# Designing an antibody Fv against Saci_1285

The target is Saci_1285, a UPF0201 family protein from the archaeon Sulfolobus acidocaldarius. Its binding site spans helices and neighbouring loops, with hydrophobic side chains set among charged ones.

Target sequence: MTRVIVEAVVKPSEDKDKVINAIRNFFDFDKIREEEHGMEKLLIAESNSLTSLLKLHRLLREQRILDAARKYLMKSIVGSRITFMLNKQVAAIGKLSFIDKEHESPLGPIKVTIDYKDPVIVVDWLTPKTAKGVPLWENAIPPEE

Starting binder: VH: QVQLQESGPGLVKPSETLSLTCTVSGFSLSDDDWHWVRQAPGKGLEWLGVILSNGYTRYNTPFTSRLTISVDTSKNQFSLKLSSVTAADTAVYYCARDDDEYDDHWGQGTLVTVSS VL: EIVLTQSPDFQSVTPKEKVTITCRASQSVNVPVHWYQQKPDQSPKLLIKHDSELESGIPSRFSGSGSGTDFTLTINSLEAEDAATYYCQQQYYLRWTFGQGTKLEIK

The helices present D67, R70, K71, M74, K75, V120, I121 and D124, while the loops contribute residues such as I77, D118, K129, L136 and W137. Binder residues are marked VH or VL, and unmarked residues belong to the target. Numbering is sequential along each chain.

All structures and outcomes here are computed, not measured. Each round changes the best design so far, called the parent.

## Round 1: VH D33W

VH D33, in CDR-H1, only grazes K129. Tryptophan, when placed here, leaves predicted binding where it was. The indole rests on M74, but VH D100 and VH E101 now lie near the like-charged D67, which may cancel any gain. The change is not kept.

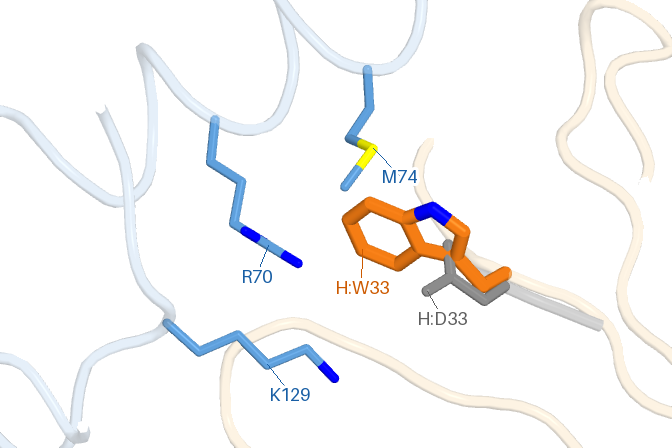
VH D33W near R70, M74 and K129, with the old side chain gray, the new one orange and target residues blue. Here and below, any dashes link polar atoms that lie close in one sampled model; only those that persist from model to model count as bonds in the text.

## Round 2: VL N30D and VL Y93N

VL N30 (CDR-L1) brushes L136, W137 and E138, and VL Y93 (CDR-L3) lies against V120, I121 and D124. Per the model, the pair probably leaves recognition intact. VL N93 trades packing for hydrogen bonds to D124, and VL Y92 replaces VL V31 against W137. These exchanges seem to balance, and the parent stays.

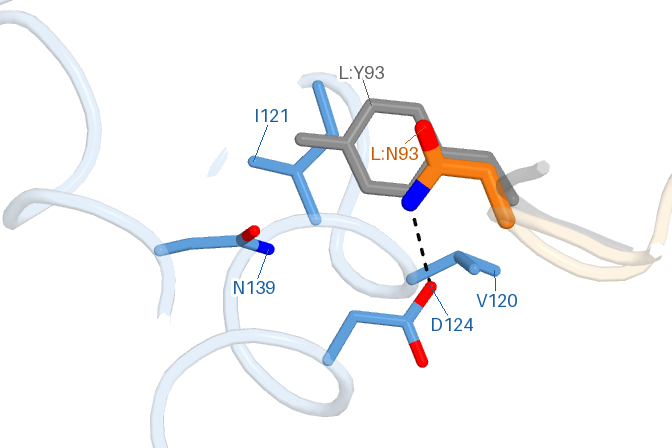
VL Y93N with V120, I121, D124 and N139.

## Round 3: VL Y93N

The same tyrosine, covering V120, I121 and D124, is now replaced alone. Applied to the parent, VL Y93N disfavors predicted binding and is dropped. Asparagine hydrogen-bonds to D124 and still reaches V120 and I121, but probably cannot make up for the ring. By comparison, VL N30D appears to have compensated in round 2.

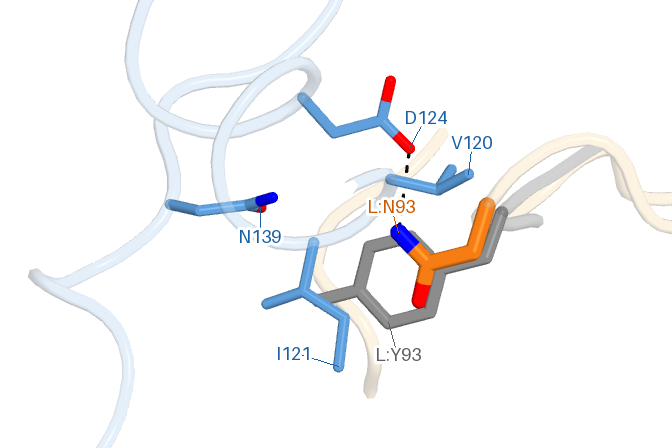
VL Y93N beside V120, I121, D124 and N139.

## Round 4: VH S53D and VL H50I

VH S53 (CDR-H2) skims K75, and VL H50 (CDR-L2) rests on L136. When introduced together, the changes impair modelled binding, and neither is kept. The aspartate forms no salt bridge with K75, and the isoleucine hardly reaches L136. Looser packing is a plausible cause, though neither change is isolated.

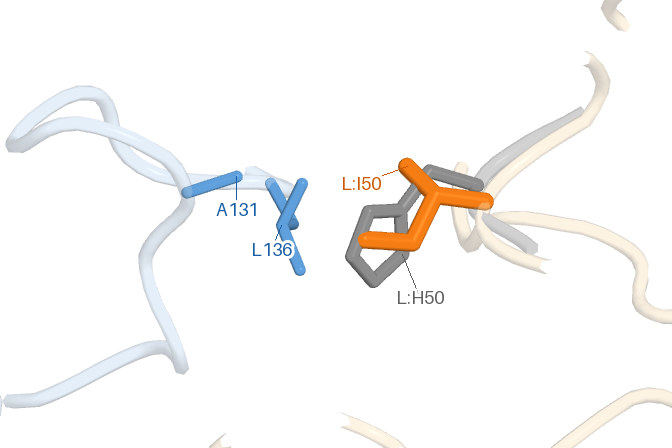
VL H50I with A131 and L136.

## Round 5: VH Y102P

VH Y102, in CDR-H3, lies against K129 and L136. Predicted binding with proline is on par with that of the parent, which is retained. Proline makes no lasting target contact, suggesting that the tyrosine's packing is dispensable here.

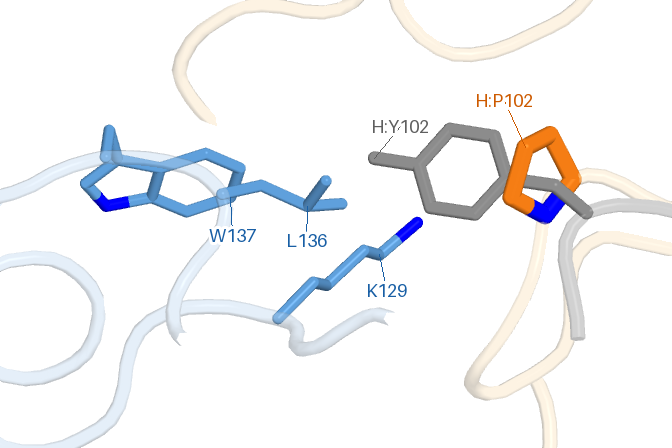
VH Y102P with K129, L136 and W137.

## Round 6: VL Y93H

Histidine replaces the tyrosine over V120, I121 and D124. Placed in the parent, it shifts predicted binding favorably and is carried forward. VL H93 packs against I121 and D124 and hydrogen-bonds to D124 through both backbone and side chain. It probably combines the ring packing of tyrosine with the polar bonding of asparagine.

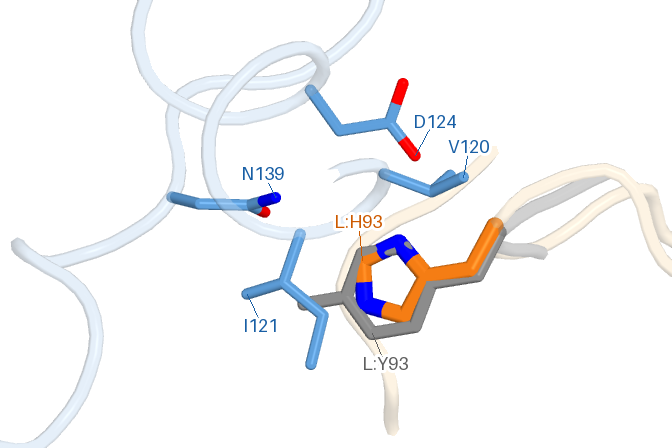
VL Y93H with V120, I121, D124 and N139.

## Round 7: VL E53D and VL H93Y

VL E53 (CDR-L2) grazes K132, while VL H93 holds I121 and D124. Per the model, the pair probably impairs recognition, so the parent stays. VL D53 has no stable contact, and the restored tyrosine lacks the hydrogen bonds to D124. Given round 6, the reversion is the likelier cause.

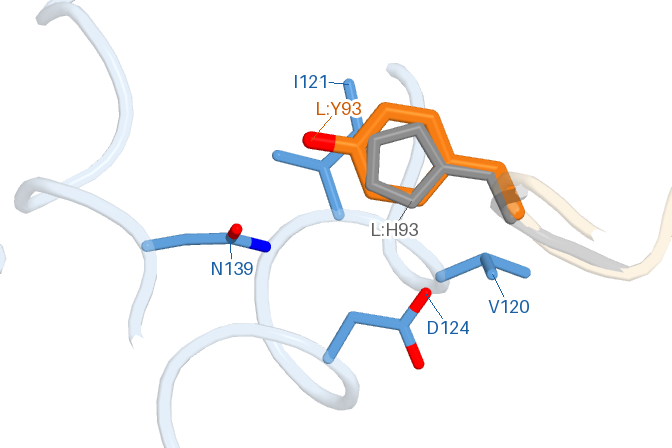
VL H93Y with V120, I121, D124 and N139.

## Round 8: VL H93V

Valine replaces the histidine bonded to D124. Applied to the parent, it slightly disfavors computed binding and is not kept. It fits against V120 and I121 but makes no hydrogen bond to D124. New hydrogen bonds from VL N30 to N139 and the E138 backbone may soften the loss.

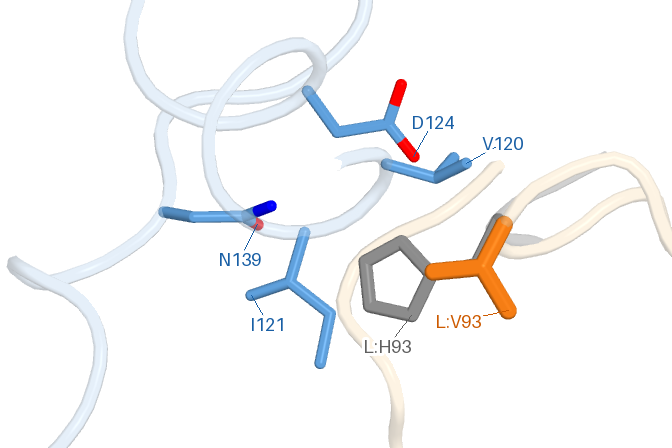
VL H93V with V120, I121, D124 and N139.

## Round 9: VL D51N and VL H93Y

VL D51 (CDR-L2) has no regular target partner, whereas VL H93 engages I121 and D124. When introduced into this binder, the changes impair predicted binding and are discarded. VL N51 also stays out of contact, and tyrosine again gives up the D124 hydrogen bonds, the probable source of the loss.

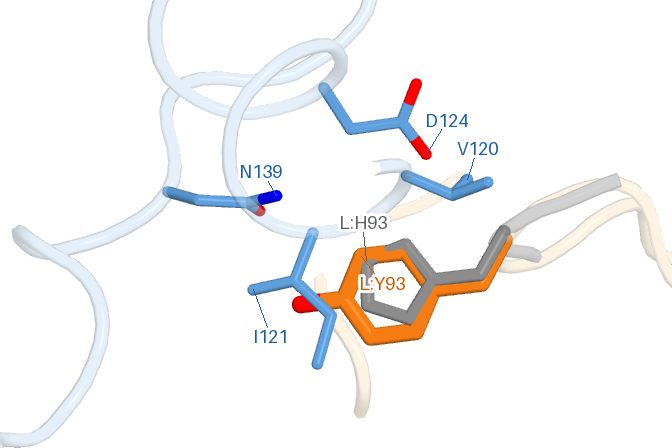
VL H93Y beside V120, I121, D124 and N139.

## Round 10: VL Q91D

VL Q91, in CDR-L3, hydrogen-bonds to K129. Modelled binding after the change matches that of the parent, which stays. Aspartate forms a salt bridge with K129, but VL P32 leaves L136 and VL H93 loses its backbone bond to D124, perhaps offsetting the charge pairing.

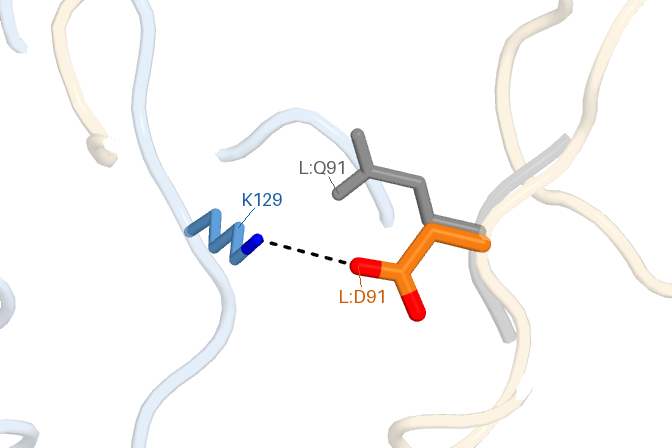
VL Q91D with K129.

## Round 11: VH D33Y and VH E101Y

Neither VH D33 nor VH E101 (CDR-H3) holds a steady contact in this parent. The two tyrosines shift predicted binding slightly for the better, and both are carried forward. VH Y33 meets M74, VH Y101 brushes D67, and VH D100 gains a salt bridge to R70. Added packing and less negative charge near D67 could each contribute.

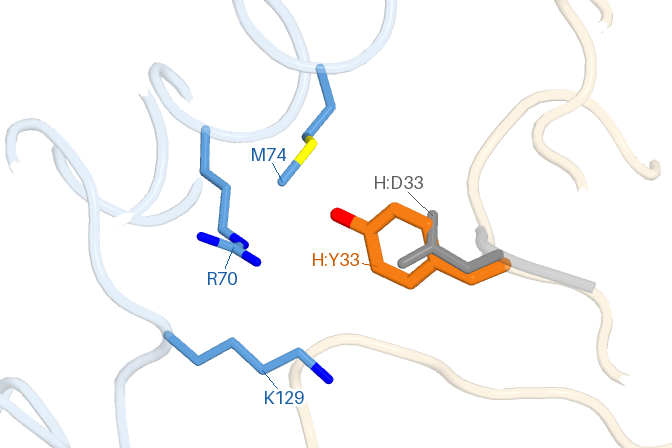
VH D33Y with R70, M74 and K129.

## Round 12: VH D31Y and VH Y102E

VH D31 (CDR-H1) lightly touches K71 and K75, and VH Y102 covers K129 and L136. Per the model, the pair probably leaves recognition intact, and the parent stays. VH Y31 lies along K71 and K75 and hydrogen-bonds to the latter, while VH E102 loses contact. One loop's gain may balance the other's loss.

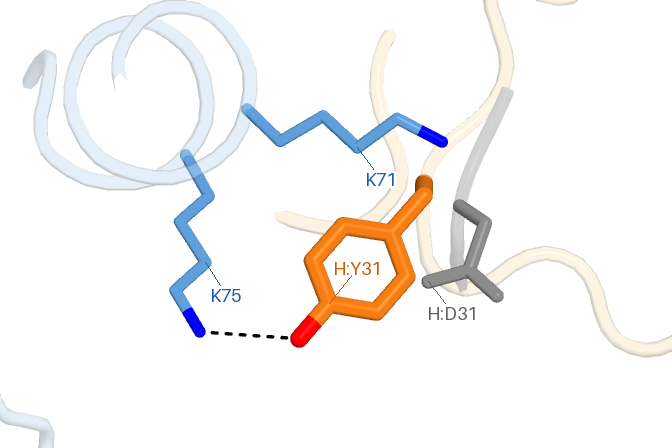
VH D31Y with K71 and K75.

## Round 13: VH D100A and VH Y101H

In CDR-H3, VH D100 forms salt bridges with R70 and K71, and VH Y101 skims D67. Applied to the parent, the pair is predicted to be binding-neutral and is not adopted. Both bridges vanish and the histidine finds no partner, but VH D31 picks up K71, possibly standing in for the lost acid.

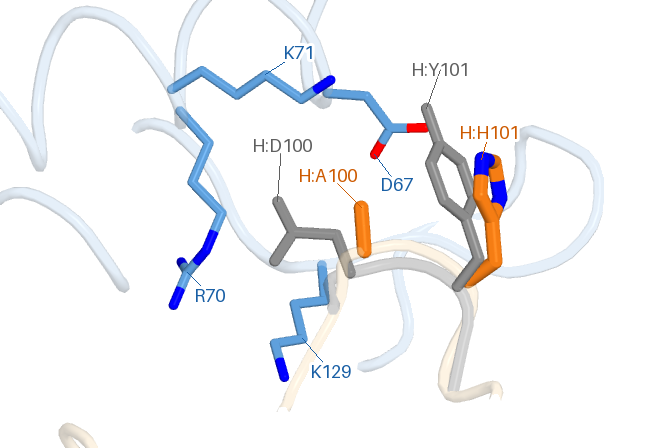
VH D100A and VH Y101H with D67, R70, K71 and K129.

## Round 14: VH Y33E and VL Y92R

VH Y33 rests on M74, and VL Y92 (CDR-L3) grazes D124 and N139. Introduced together, the changes have no clear effect on computed binding, so the parent stays. VH E33 pairs with R70 and K129, while VL R92 hardly meets D124. VH D100 loses its bridge to R70 and VL Q91 its bond to K129, so the glutamate may merely take over existing partners.

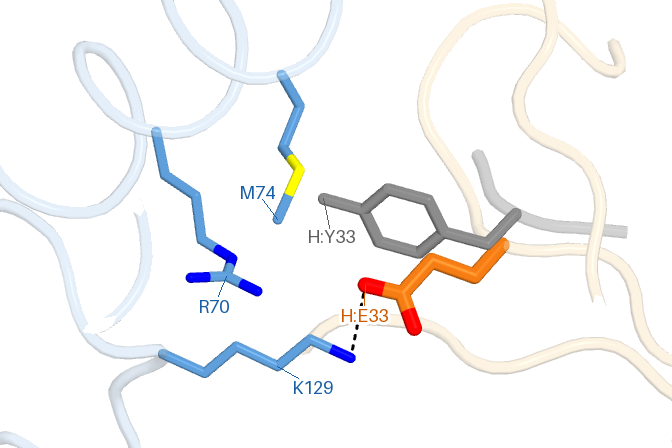
VH Y33E with R70, M74 and K129.

## Round 15: VL V31A and VL Q91D

VL V31 (CDR-L1) sits against W137, and VL Q91 hydrogen-bonds to K129. Predicted binding after both changes is level with that of the parent, and neither is kept. The salt bridge to K129 forms again. Alanine scarcely reaches W137, but VL N30 moves against that ring and may compensate.

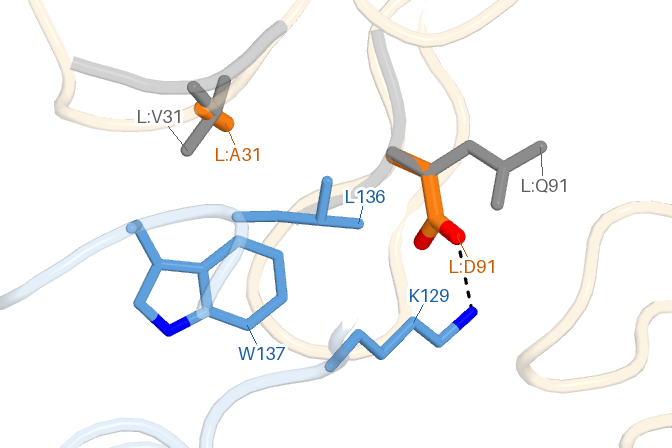
VL Q91D and VL V31A with K129, L136 and W137.

## Round 16: VH D104I and VL Q91D

VH D104, in CDR-H3, has no lasting target contact, and VL Q91 hydrogen-bonds to K129. Placed in the parent, the pair shifts predicted binding favorably and is carried forward. VL D91 bridges to K129 and VH D100 packs against that lysine, while VH I104 remains off the target. Since VL Q91D brought no gain in rounds 10 and 15, the isoleucine may help indirectly, perhaps by shaping its loop. The contacts do not establish how.

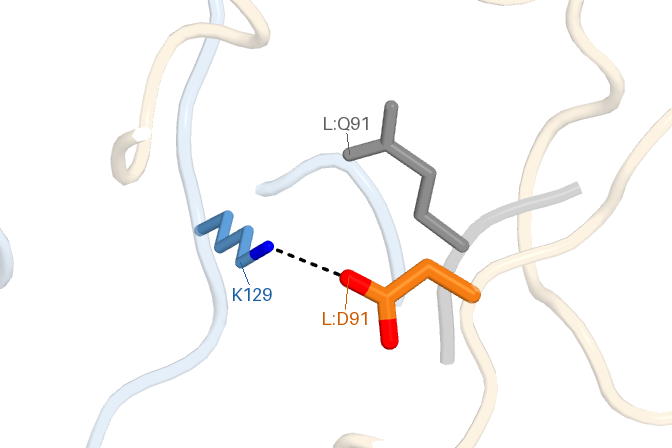
VL Q91D beside K129.

## Round 17: VH Y33F

VH Y33 now only brushes R70, M74 and K129, and the change removes its hydroxyl. Per the model, this probably impairs recognition, so tyrosine stays. Phenylalanine settles on M74, while VH D100 gives up its R70 bridge and K129 packing for K71. In this parent, the hydroxyl may help organize the surrounding charges.

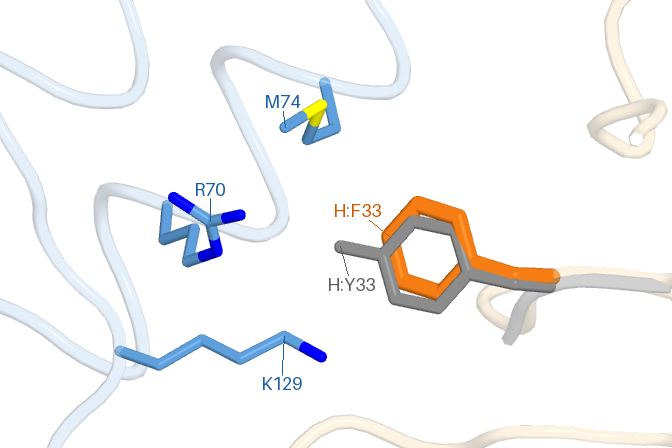
VH Y33F with R70, M74 and K129.

## Round 18: VL D91Y

VL D91 forms a salt bridge with K129. Applied to the parent, tyrosine disfavors modelled binding and is dropped. Its ring only skims K129, L136 and W137, VH D100 again turns to K71, and VH Y101 loses a hydrogen bond to D67. The added bulk apparently cannot replace the charge pair.

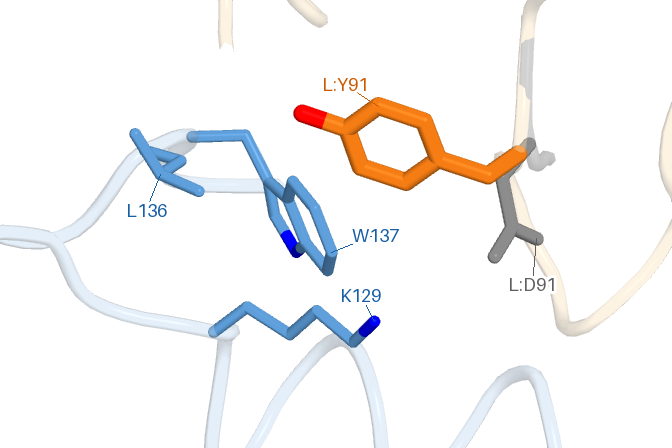
VL D91Y with K129, L136 and W137.

## Round 19: VH Y33D and VL N30Q

VH Y33 lightly touches R70, M74 and K129, and VL N30 skirts the loop from L136 to N139. When introduced into this binder, the changes greatly impair predicted binding and are rejected. VH D33 bridges to K129, and VL Q30 stays peripheral. VH D100 once more swaps R70 for K71, and VH Y101 loses its bond to D67. A rearranged CDR-H3 may contribute, but neither change can be blamed alone.

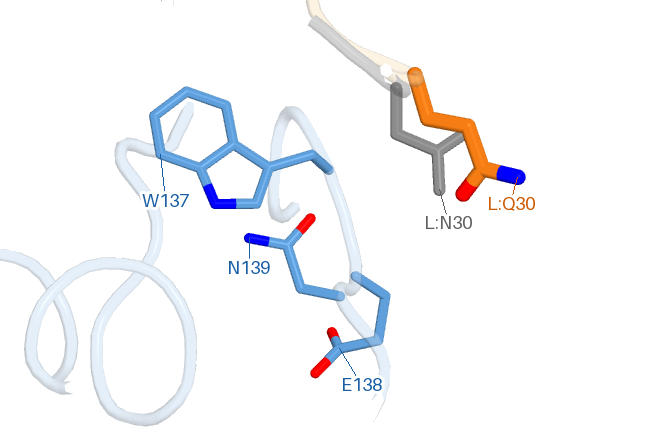
VL N30Q with W137, E138 and N139.

## The final design

The best design is that of round 16, carrying VH D33Y, VH E101Y, VH D104I, VL Q91D and VL Y93H. Its predicted binding is far better than that of the starting binder, and its interface is modelled with confidence.

Final binder: VH: QVQLQESGPGLVKPSETLSLTCTVSGFSLSDDYWHWVRQAPGKGLEWLGVILSNGYTRYNTPFTSRLTISVDTSKNQFSLKLSSVTAADTAVYYCARDDDYYDIHWGQGTLVTVSS VL: EIVLTQSPDFQSVTPKEKVTITCRASQSVNVPVHWYQQKPDQSPKLLIKHDSELESGIPSRFSGSGSGTDFTLTINSLEAEDAATYYCQQDYHLRWTFGQGTKLEIK

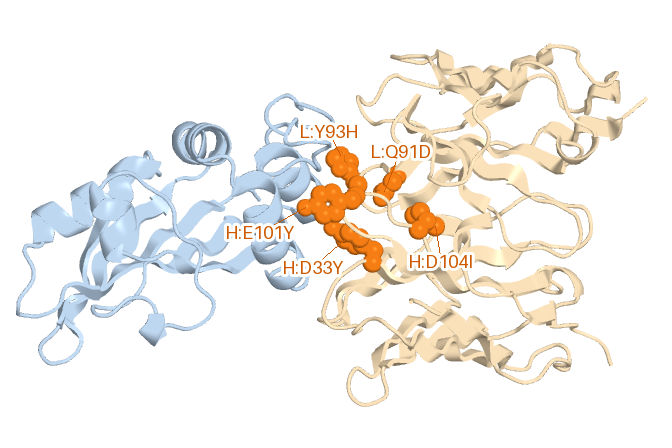
The final complex, with the target pale blue, the binder pale orange and side chains that differ from the start as orange spheres.

## What this target wants from a binder

The predictions favor well-fitted polar partners for the target's charges. The clearest is histidine at VL 93, which both packs and hydrogen-bonds at D124. Aspartate at VL 91 suits K129, though its gain appears only alongside isoleucine at VH 104. Tyrosines at VH 33 and VH 101 help slightly as a pair, and in the favored arrangement VH Y101 bonds to D67 while VH D100 pairs with R70.

Packing carries much of the remaining interface. VH L52 and VL L94 cover M74, VH Y56 covers I77 and V120, and VL V31, VL P32 and VL H50 meet the L136–W137 patch. VH N54 and VH R58 add polar links to K75 and D118. Most of these positions are never varied, so their importance is inferred from the structure.

The predictions argue against tyrosine, asparagine or, more mildly, valine at VL 93, against tyrosine at VL 91, and against phenylalanine at VH 33. They also disfavor VH S53D with VL H50I and, most strongly, VH Y33D with VL N30Q. A new salt bridge or packing contact does not by itself improve predicted binding, so each should be weighed against what its neighbours lose.